# Designing a nanobody against a bacterial TfoX N-terminal domain-containing protein

Target: MATTQEFADKVCRRMAPFGNVRRRKMFGEYLVYVNERPVLTLCDNRVFVKKLPQVAVLMADAECGYPYEGAKEAYLLNLGDDARIDALLPMLMEHTPLPKPRKKKSE

Starting nanobody, numbered sequentially like the target: QVQLQESGGGSVQPGGSLTLSCAASGYLSSLFMVGWFRQAPGKENEGVAAIFIRSGRTTYADSVKGRFTISRDNAKDTVYLRMNSLKPEDTAIYYCASPKDPDDRFDGWAYWGQGTQVTVSS

Folding the sequences together gives this model.
């Protein structure tokens, strides 16, 4: 039920060629940003990609799963699949919306 | 729309226990999940525990795992955070929150309570 820091580090290193990589940890899992776009969700030491229409053809044969209960189904990404990653990340960076500003608290 | 209200904060000695409550009057069964966050002075807001309302499944930050327990009582529209083995570093304002959209678990926590202070002093 969690993603290890070692796994998150590995994913972030693999993403470095695509831009500035940042991650956010919450409840033992991670969200990975490239150029401030939240492109990968890391849950249970697995890498998930949102099912954006723009990547559907590239990801047509990908395994799918749920990052956590209640989430929409997402594609699973194999970190060893360099050709797919190299094609996918530019598309994700182009089509993934920038996140809303995070709220820290209401007063 | 969604209104959350925390209670149960206070001061306790290290090793002590407290239970926080988050009232979601009339709304709890309609929420996707409820989480507890904390913010200590000069530090970023940290998610510490969350519960998925329909299933009761829970998740925890590493820093509190084994010490804190989140639970819910649907009949009372209330979520609880039982905090055991409290340490001075647990001192913070604790907030309960709920996301607006299930897919925004990281950046979409839109509904927040007012906060309740927990102080653990040596």
């Amino acid at each position: 039920m969690a993603t290890t820091q070692e796994f998150a580090d590995k994913v972030c290193r693999r993403m470095a060629p695509f831009g500035n990589v940042r991650r956010r940890k919450m409840f033992g899992e991670y969200l990975v940003y490239v150029n401030e776009r939240p492109v990968l969700t890391l849950c249970d030491n697995r890498v998930f990609v949102k099912k954006l229409p723009q990547v559907a053809v590239l990801m047509a044969d990908a395994e799918c799963g749920y990052p956590y209960e209640g989430a929409k189904e997402a594609y699973l990404l194999n970190l060893g699949d360099d050709a797919r990653i190299d094609a996918l990340l530019p598309m994700l960076m182009e089509h993934t919306p920038l996140p809303k500003p995070r709220k820290k608290k209401s007063e | 729309q969604v209104q959350l209200q925390e209670s149960g904060g206070g001061s306790v000695q290290p090793g002590g226990s407290l239970t926080l409550s988050c009232a979601a009057s009339g709304y709890l069964s309609s929420l996707f999940m409820v989480g507890w966050f904390r913010q200590a002075p000069g530090k970023e807001n940290e998610g510490v525990a969350a519960i998925f309302i329909r299933s009761g499944r829970t998740t925890y930050a590493d820093s509190v795992k084994g010490r804190f327990t989140i639970s819910r009582d649907n009949a009372k529209d209330t979520v609880y955070l039982r905090m055991n083995s409290l340490k001075p570093e647990d001192t913070a304002i604790y907030y309960c929150a709920s996301p607006k959209d299930p897919d925004d678990r990281f950046d979409g926590w839109a509904y927040w309570g007012q906060g309740t202070q927990v102080t653990v002093s040596s």

All structures and effects on binding here are computed, not measured, and may be mistaken.

## The CDR3 acid and the CDR2 edge

Problem: What happens with methionine in place of the binder's Asp107, which forms a salt bridge with target Arg24 and a hydrogen bond with target Tyr33?

Solution: The candidate ranks worse than its parent, the best design so far, and has no reliable pose. Losing the charge that pairs with Arg24 is a likely cause.

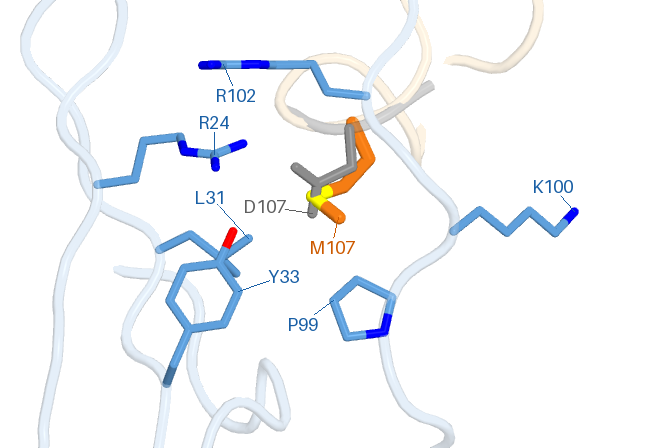
Methionine in place of Asp107 near target Arg24 and Tyr33, with the old side chain gray, the new orange and target residues blue. The close-ups each come from a single predicted structure, whose polar contacts are dashed; only those that persist from model to model count as bonds in the text.

Problem: Binder Phe52 rests against target Tyr68 and Glu69. How does tyrosine fare there?

Solution: The change is predicted to be neutral, so the parent stays. Tyrosine keeps those contacts and reaches target Met1, while binder Pro102 meets target Gly70. The added hydroxyl apparently contributes little.

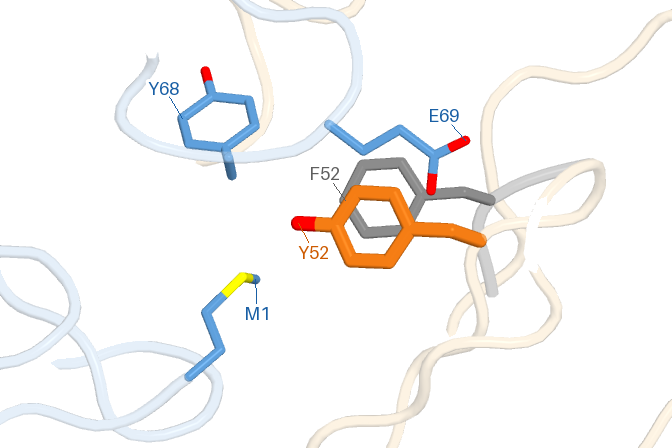
Tyrosine in place of Phe52, with target Met1, Tyr68 and Glu69.

Problem: What about aspartate in place of binder Ser55, which hydrogen-bonds to target Glu69?

Solution: This is expected to hurt, and no dependable pose emerges. Aspartate probably trades a hydrogen bond for repulsion between like charges.

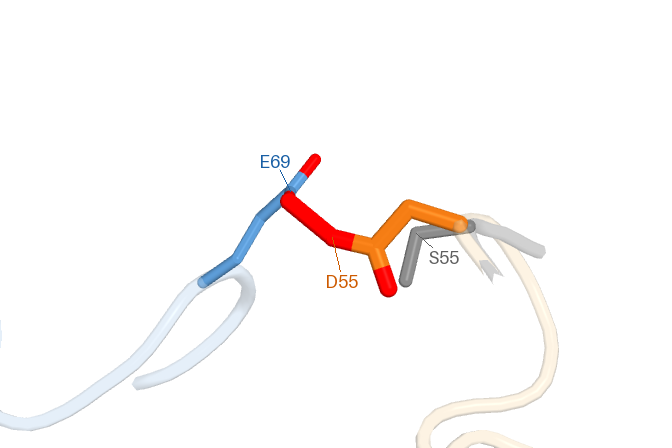
Aspartate in place of Ser55, with target Glu69.

Problem: Binder Arg57 only grazes target Met1 and Glu69. Does tyrosine make a difference?

Solution: The ranking hardly moves, and the parent is kept. Tyrosine brushes the same residues just as lightly, suggesting a peripheral position.

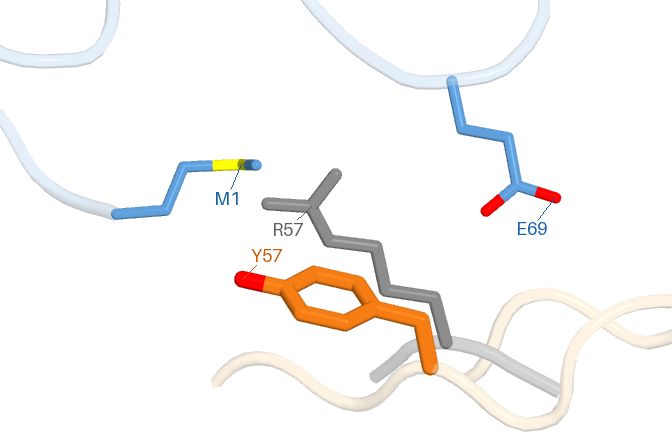
Tyrosine in place of Arg57, with target Met1 and Glu69.

## Against the target's strands and Tyr68 loop

Problem: Binder Ala50 touches target Phe27. Binder Phe106 lies against target Met26, Glu29, Tyr30 and Leu31, with a backbone hydrogen bond to Arg24. What follows from valine in place of Ala50 and leucine in place of Phe106?

Solution: The pair is computed to be unfavorable, leaving the pose uncertain. Valine may crowd Phe27, or leucine may cover less surface than the ring; the effects cannot be separated.

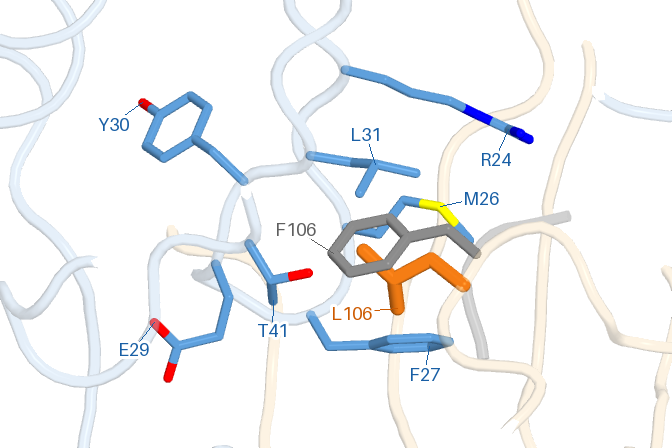
Leucine in place of Phe106, with target Arg24, Met26, Tyr30 and Leu31.

Problem: Suppose the binder instead has leucine in place of Phe52, beside target Tyr68 and Glu69, and tyrosine in place of Phe106, on the strands. How does it rank?

Solution: It ranks worse, with no trustworthy pose. Position 52 may need its ring, or the site around 106 may not accommodate a hydroxyl.

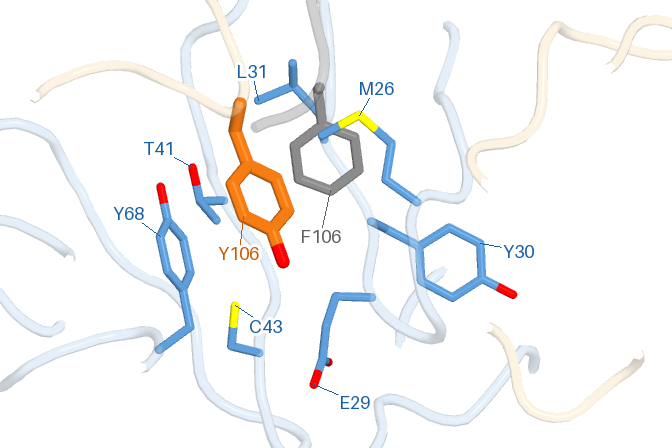
Tyrosine in place of Phe106, with target Met26, Tyr30, Leu31 and Thr41.

Problem: The backbone of binder Pro102 hydrogen-bonds to target Tyr68. What does tyrosine in place of this proline do?

Solution: It is predicted to be deleterious, and the binder cannot be placed with confidence. A large ring may fit poorly so near the target loop.

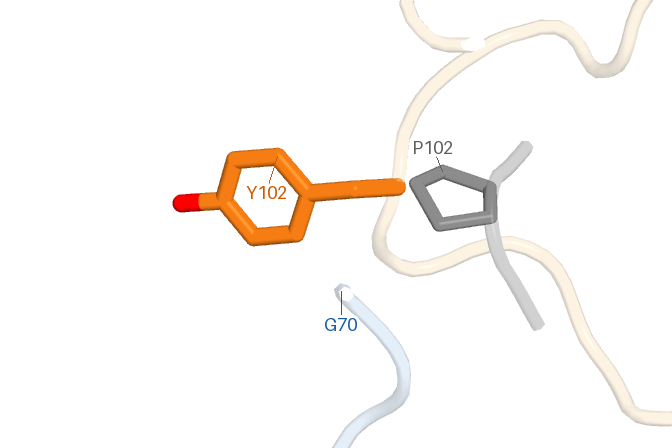
Tyrosine in place of Pro102, with target Gly70.

Problem: Binder Arg105 also contacts target Tyr68, by packing against it. What about threonine in place of Pro102 together with leucine in place of Arg105?

Solution: This candidate ranks better and becomes the parent. Both positions keep their contacts with Tyr68, and binder Phe106 now leans on target Arg24. Leucine may suit the aromatic surface, or threonine may relax the loop, but neither is tested alone.

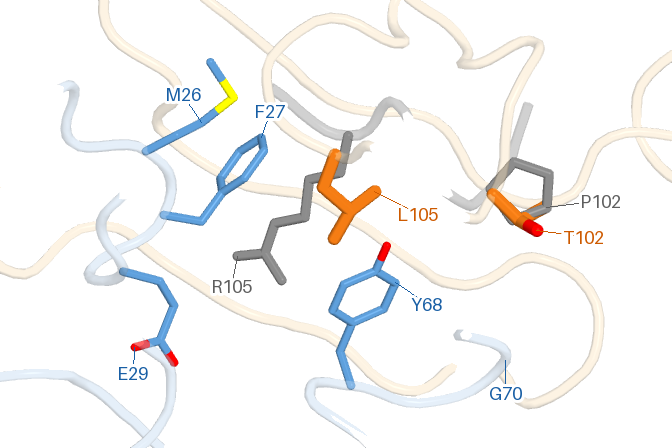
Threonine in place of Pro102 and leucine in place of Arg105, with target Phe27, Tyr68 and Gly70.

Problem: Binder Leu105 touches target Tyr68. How does phenylalanine compare?

Solution: It is expected to help and is carried forward. The ring retains Tyr68 and reaches target Met26, Phe27 and Glu29, plausibly filling the space between two target loops. Binder Phe32 gains Tyr68, binder Thr102 gains Gly70, and binder Phe106 exchanges packing on Arg24 for Thr41.

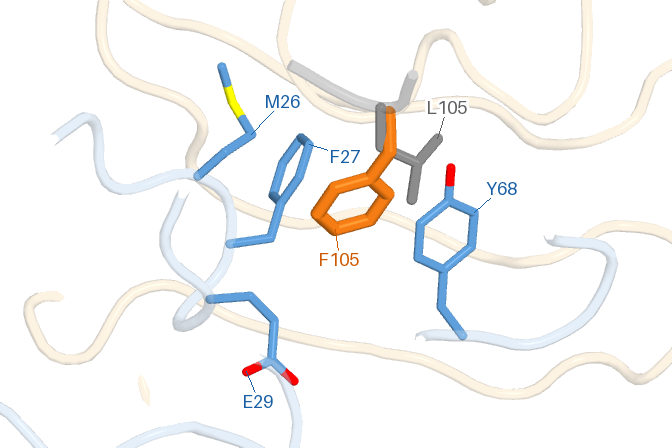
Phenylalanine in place of Leu105, with target Met26, Phe27, Glu29 and Tyr68.

## The flanks of CDR3 and the CDR1 contact

Problem: Binder Pro99 has no lasting target contact, while binder Asp107 pairs with target Arg24. What comes of alanine in place of Pro99 and threonine in place of Asp107?

Solution: The combination ranks worse and yields no reliable pose. Removing the salt bridge could explain this, as with methionine, though the proline may also brace CDR3.

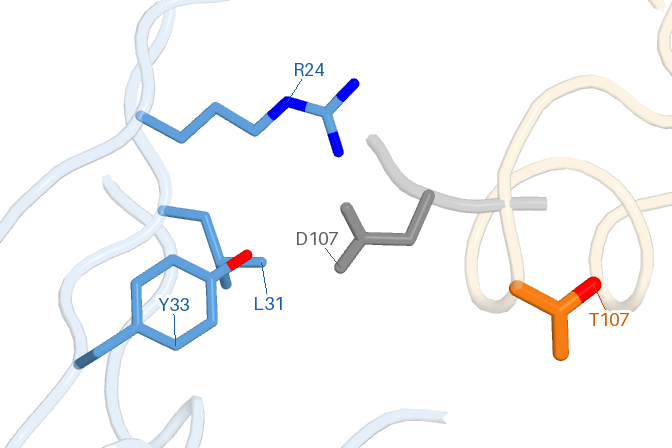
Threonine in place of Asp107, overlaid on the parent's pose, with target Arg24, Leu31 and Tyr33.

Problem: What happens with tyrosine in place of binder Phe32, which lies along target Tyr68, Glu69 and Gly70?

Solution: The prediction is neutral, so phenylalanine stays. Tyrosine hydrogen-bonds to the Glu69 backbone but loses Tyr68. Binder Arg57 gains a salt bridge with Glu69, and the backbone bond to Tyr68 passes from binder Thr102 to Asp103. These gains and losses seem to cancel.

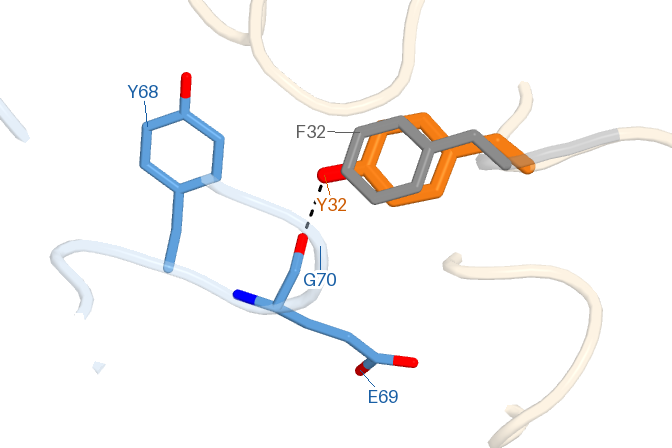
Tyrosine in place of Phe32, with target Tyr68, Glu69 and Gly70.

Problem: Binder Trp109 sits against target Phe27. What is the effect of methionine in its place?

Solution: The change is computed to be strongly unfavorable, with no settled pose. A flexible chain probably cannot replace the broad indole, which may also support CDR3.

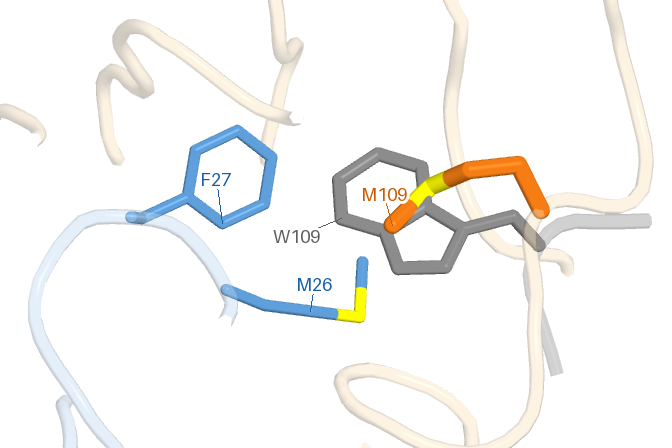
Methionine in place of Trp109, with target Met26 and Phe27.

Problem: Binder Phe106 covers the target's strands, and Asp107 pairs with target Arg24. How do isoleucine in place of Phe106 and glutamate in place of Asp107 fare?

Solution: Together they are expected to hurt. Glutamate keeps the salt bridge and adds target Leu31, Tyr33 and Pro99. Isoleucine packs against Arg24 but loses the backbone bond to it, along with Glu29 and Thr41, and neighboring contacts shift. The missing ring may outweigh glutamate's gains, although neither change is isolated.

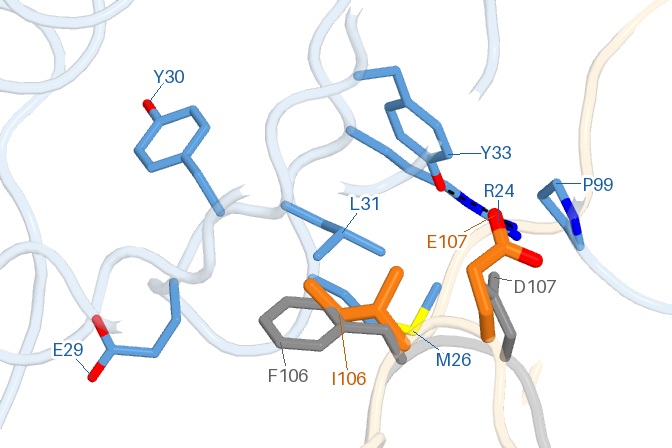
Isoleucine in place of Phe106 and glutamate in place of Asp107, with target Arg24, Met26, Leu31 and Tyr33.

## Around target Phe27 and Met26

Problem: Binder Thr59 touches target Phe27 and hydrogen-bonds to its backbone. What does tryptophan do here?

Solution: It ranks far better, giving a new parent. Tryptophan keeps both interactions, and its larger surface likely encloses Phe27 more fully. Binder Met33 now meets Phe27, and Asp107 packs against target Arg24. Some contacts disappear: binder Phe32 with Glu69, Phe105 with Met26, and Asp62 with Lys25.

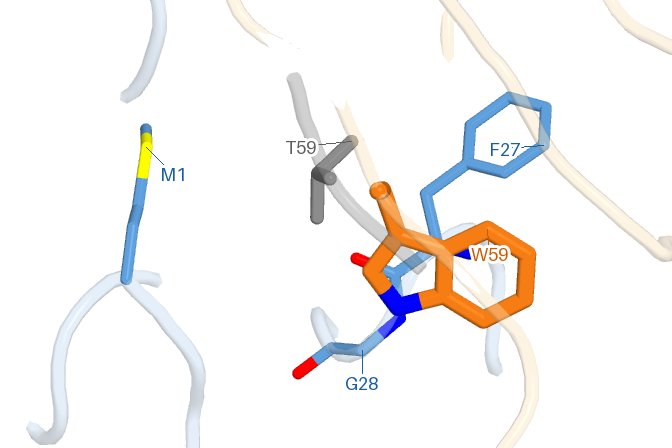
Tryptophan in place of Thr59, with target Met1, Phe27 and Gly28.

Problem: Binder Phe105 contacts target Phe27, Glu29 and Tyr68, while Phe106 covers the strands. What about isoleucine in place of Phe105 and leucine in place of Phe106?

Solution: The pair is predicted to be highly deleterious, and the pose becomes uncertain. Smaller side chains probably leave gaps, though their separate costs are unknown.

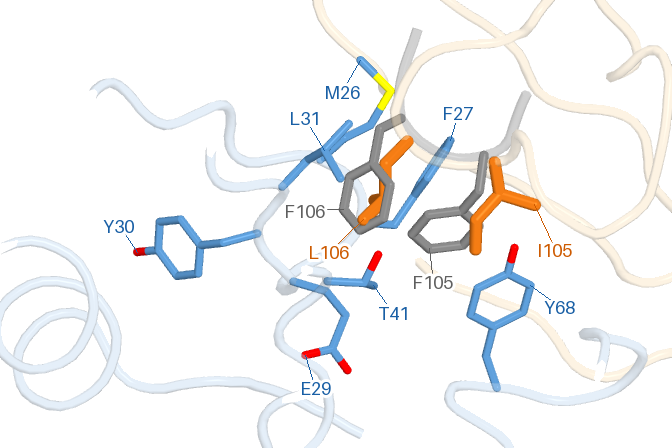
Isoleucine in place of Phe105 and leucine in place of Phe106, with target Met26, Phe27, Leu31 and Tyr68.

Problem: Binder Phe106 spans target Met26, Glu29, Tyr30, Leu31 and Thr41. How does glutamine alone fare in its place?

Solution: It ranks far worse, without a dependable pose. A polar amide seems ill-suited to this largely nonpolar patch, and every candidate replacing this phenylalanine falls behind its parent.

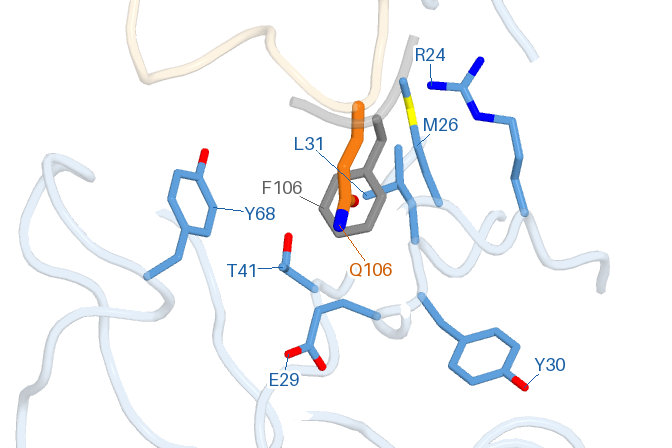
Glutamine in place of Phe106, with target Met26, Tyr30, Leu31 and Thr41.

## What this target wants

The best design has tryptophan in place of Thr59, threonine in place of Pro102 and phenylalanine in place of Arg105. It ranks far better than the start, with a confidently predicted interface.

Its sequence: QVQLQESGGGSVQPGGSLTLSCAASGYLSSLFMVGWFRQAPGKENEGVAAIFIRSGRTWYADSVKGRFTISRDNAKDTVYLRMNSLKPEDTAIYYCASPKDTDDFFDGWAYWGQGTQVTVSS

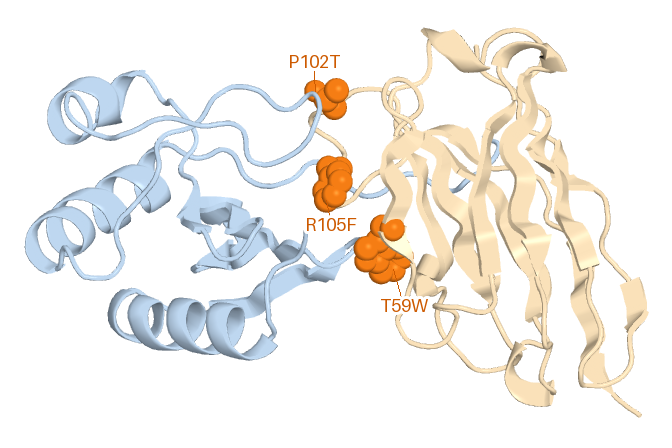
The final complex, with the target pale blue, the binder pale orange and the changed side chains as orange spheres.

The predictions favor aromatic packing around target Phe27, supplied by binder Trp59, Phe105 and Trp109 alongside Met33, Phe37 and Ala50. They favor phenylalanine at binder position 106, against the target's strands, and aspartate at 107, opposite target Arg24.

Along the target's Tyr68 loop, the favored design has small polar residues at binder positions 55 and 102, and Asp103 paired with target Lys72. Phenylalanine and tyrosine rank alike at 32 and 52, as do arginine and tyrosine at 57.

The predictions argue against an acid at 55, a bulky ring at 102, removing the charge at 107, and giving up the aromatic side chains at 105, 106 or 109.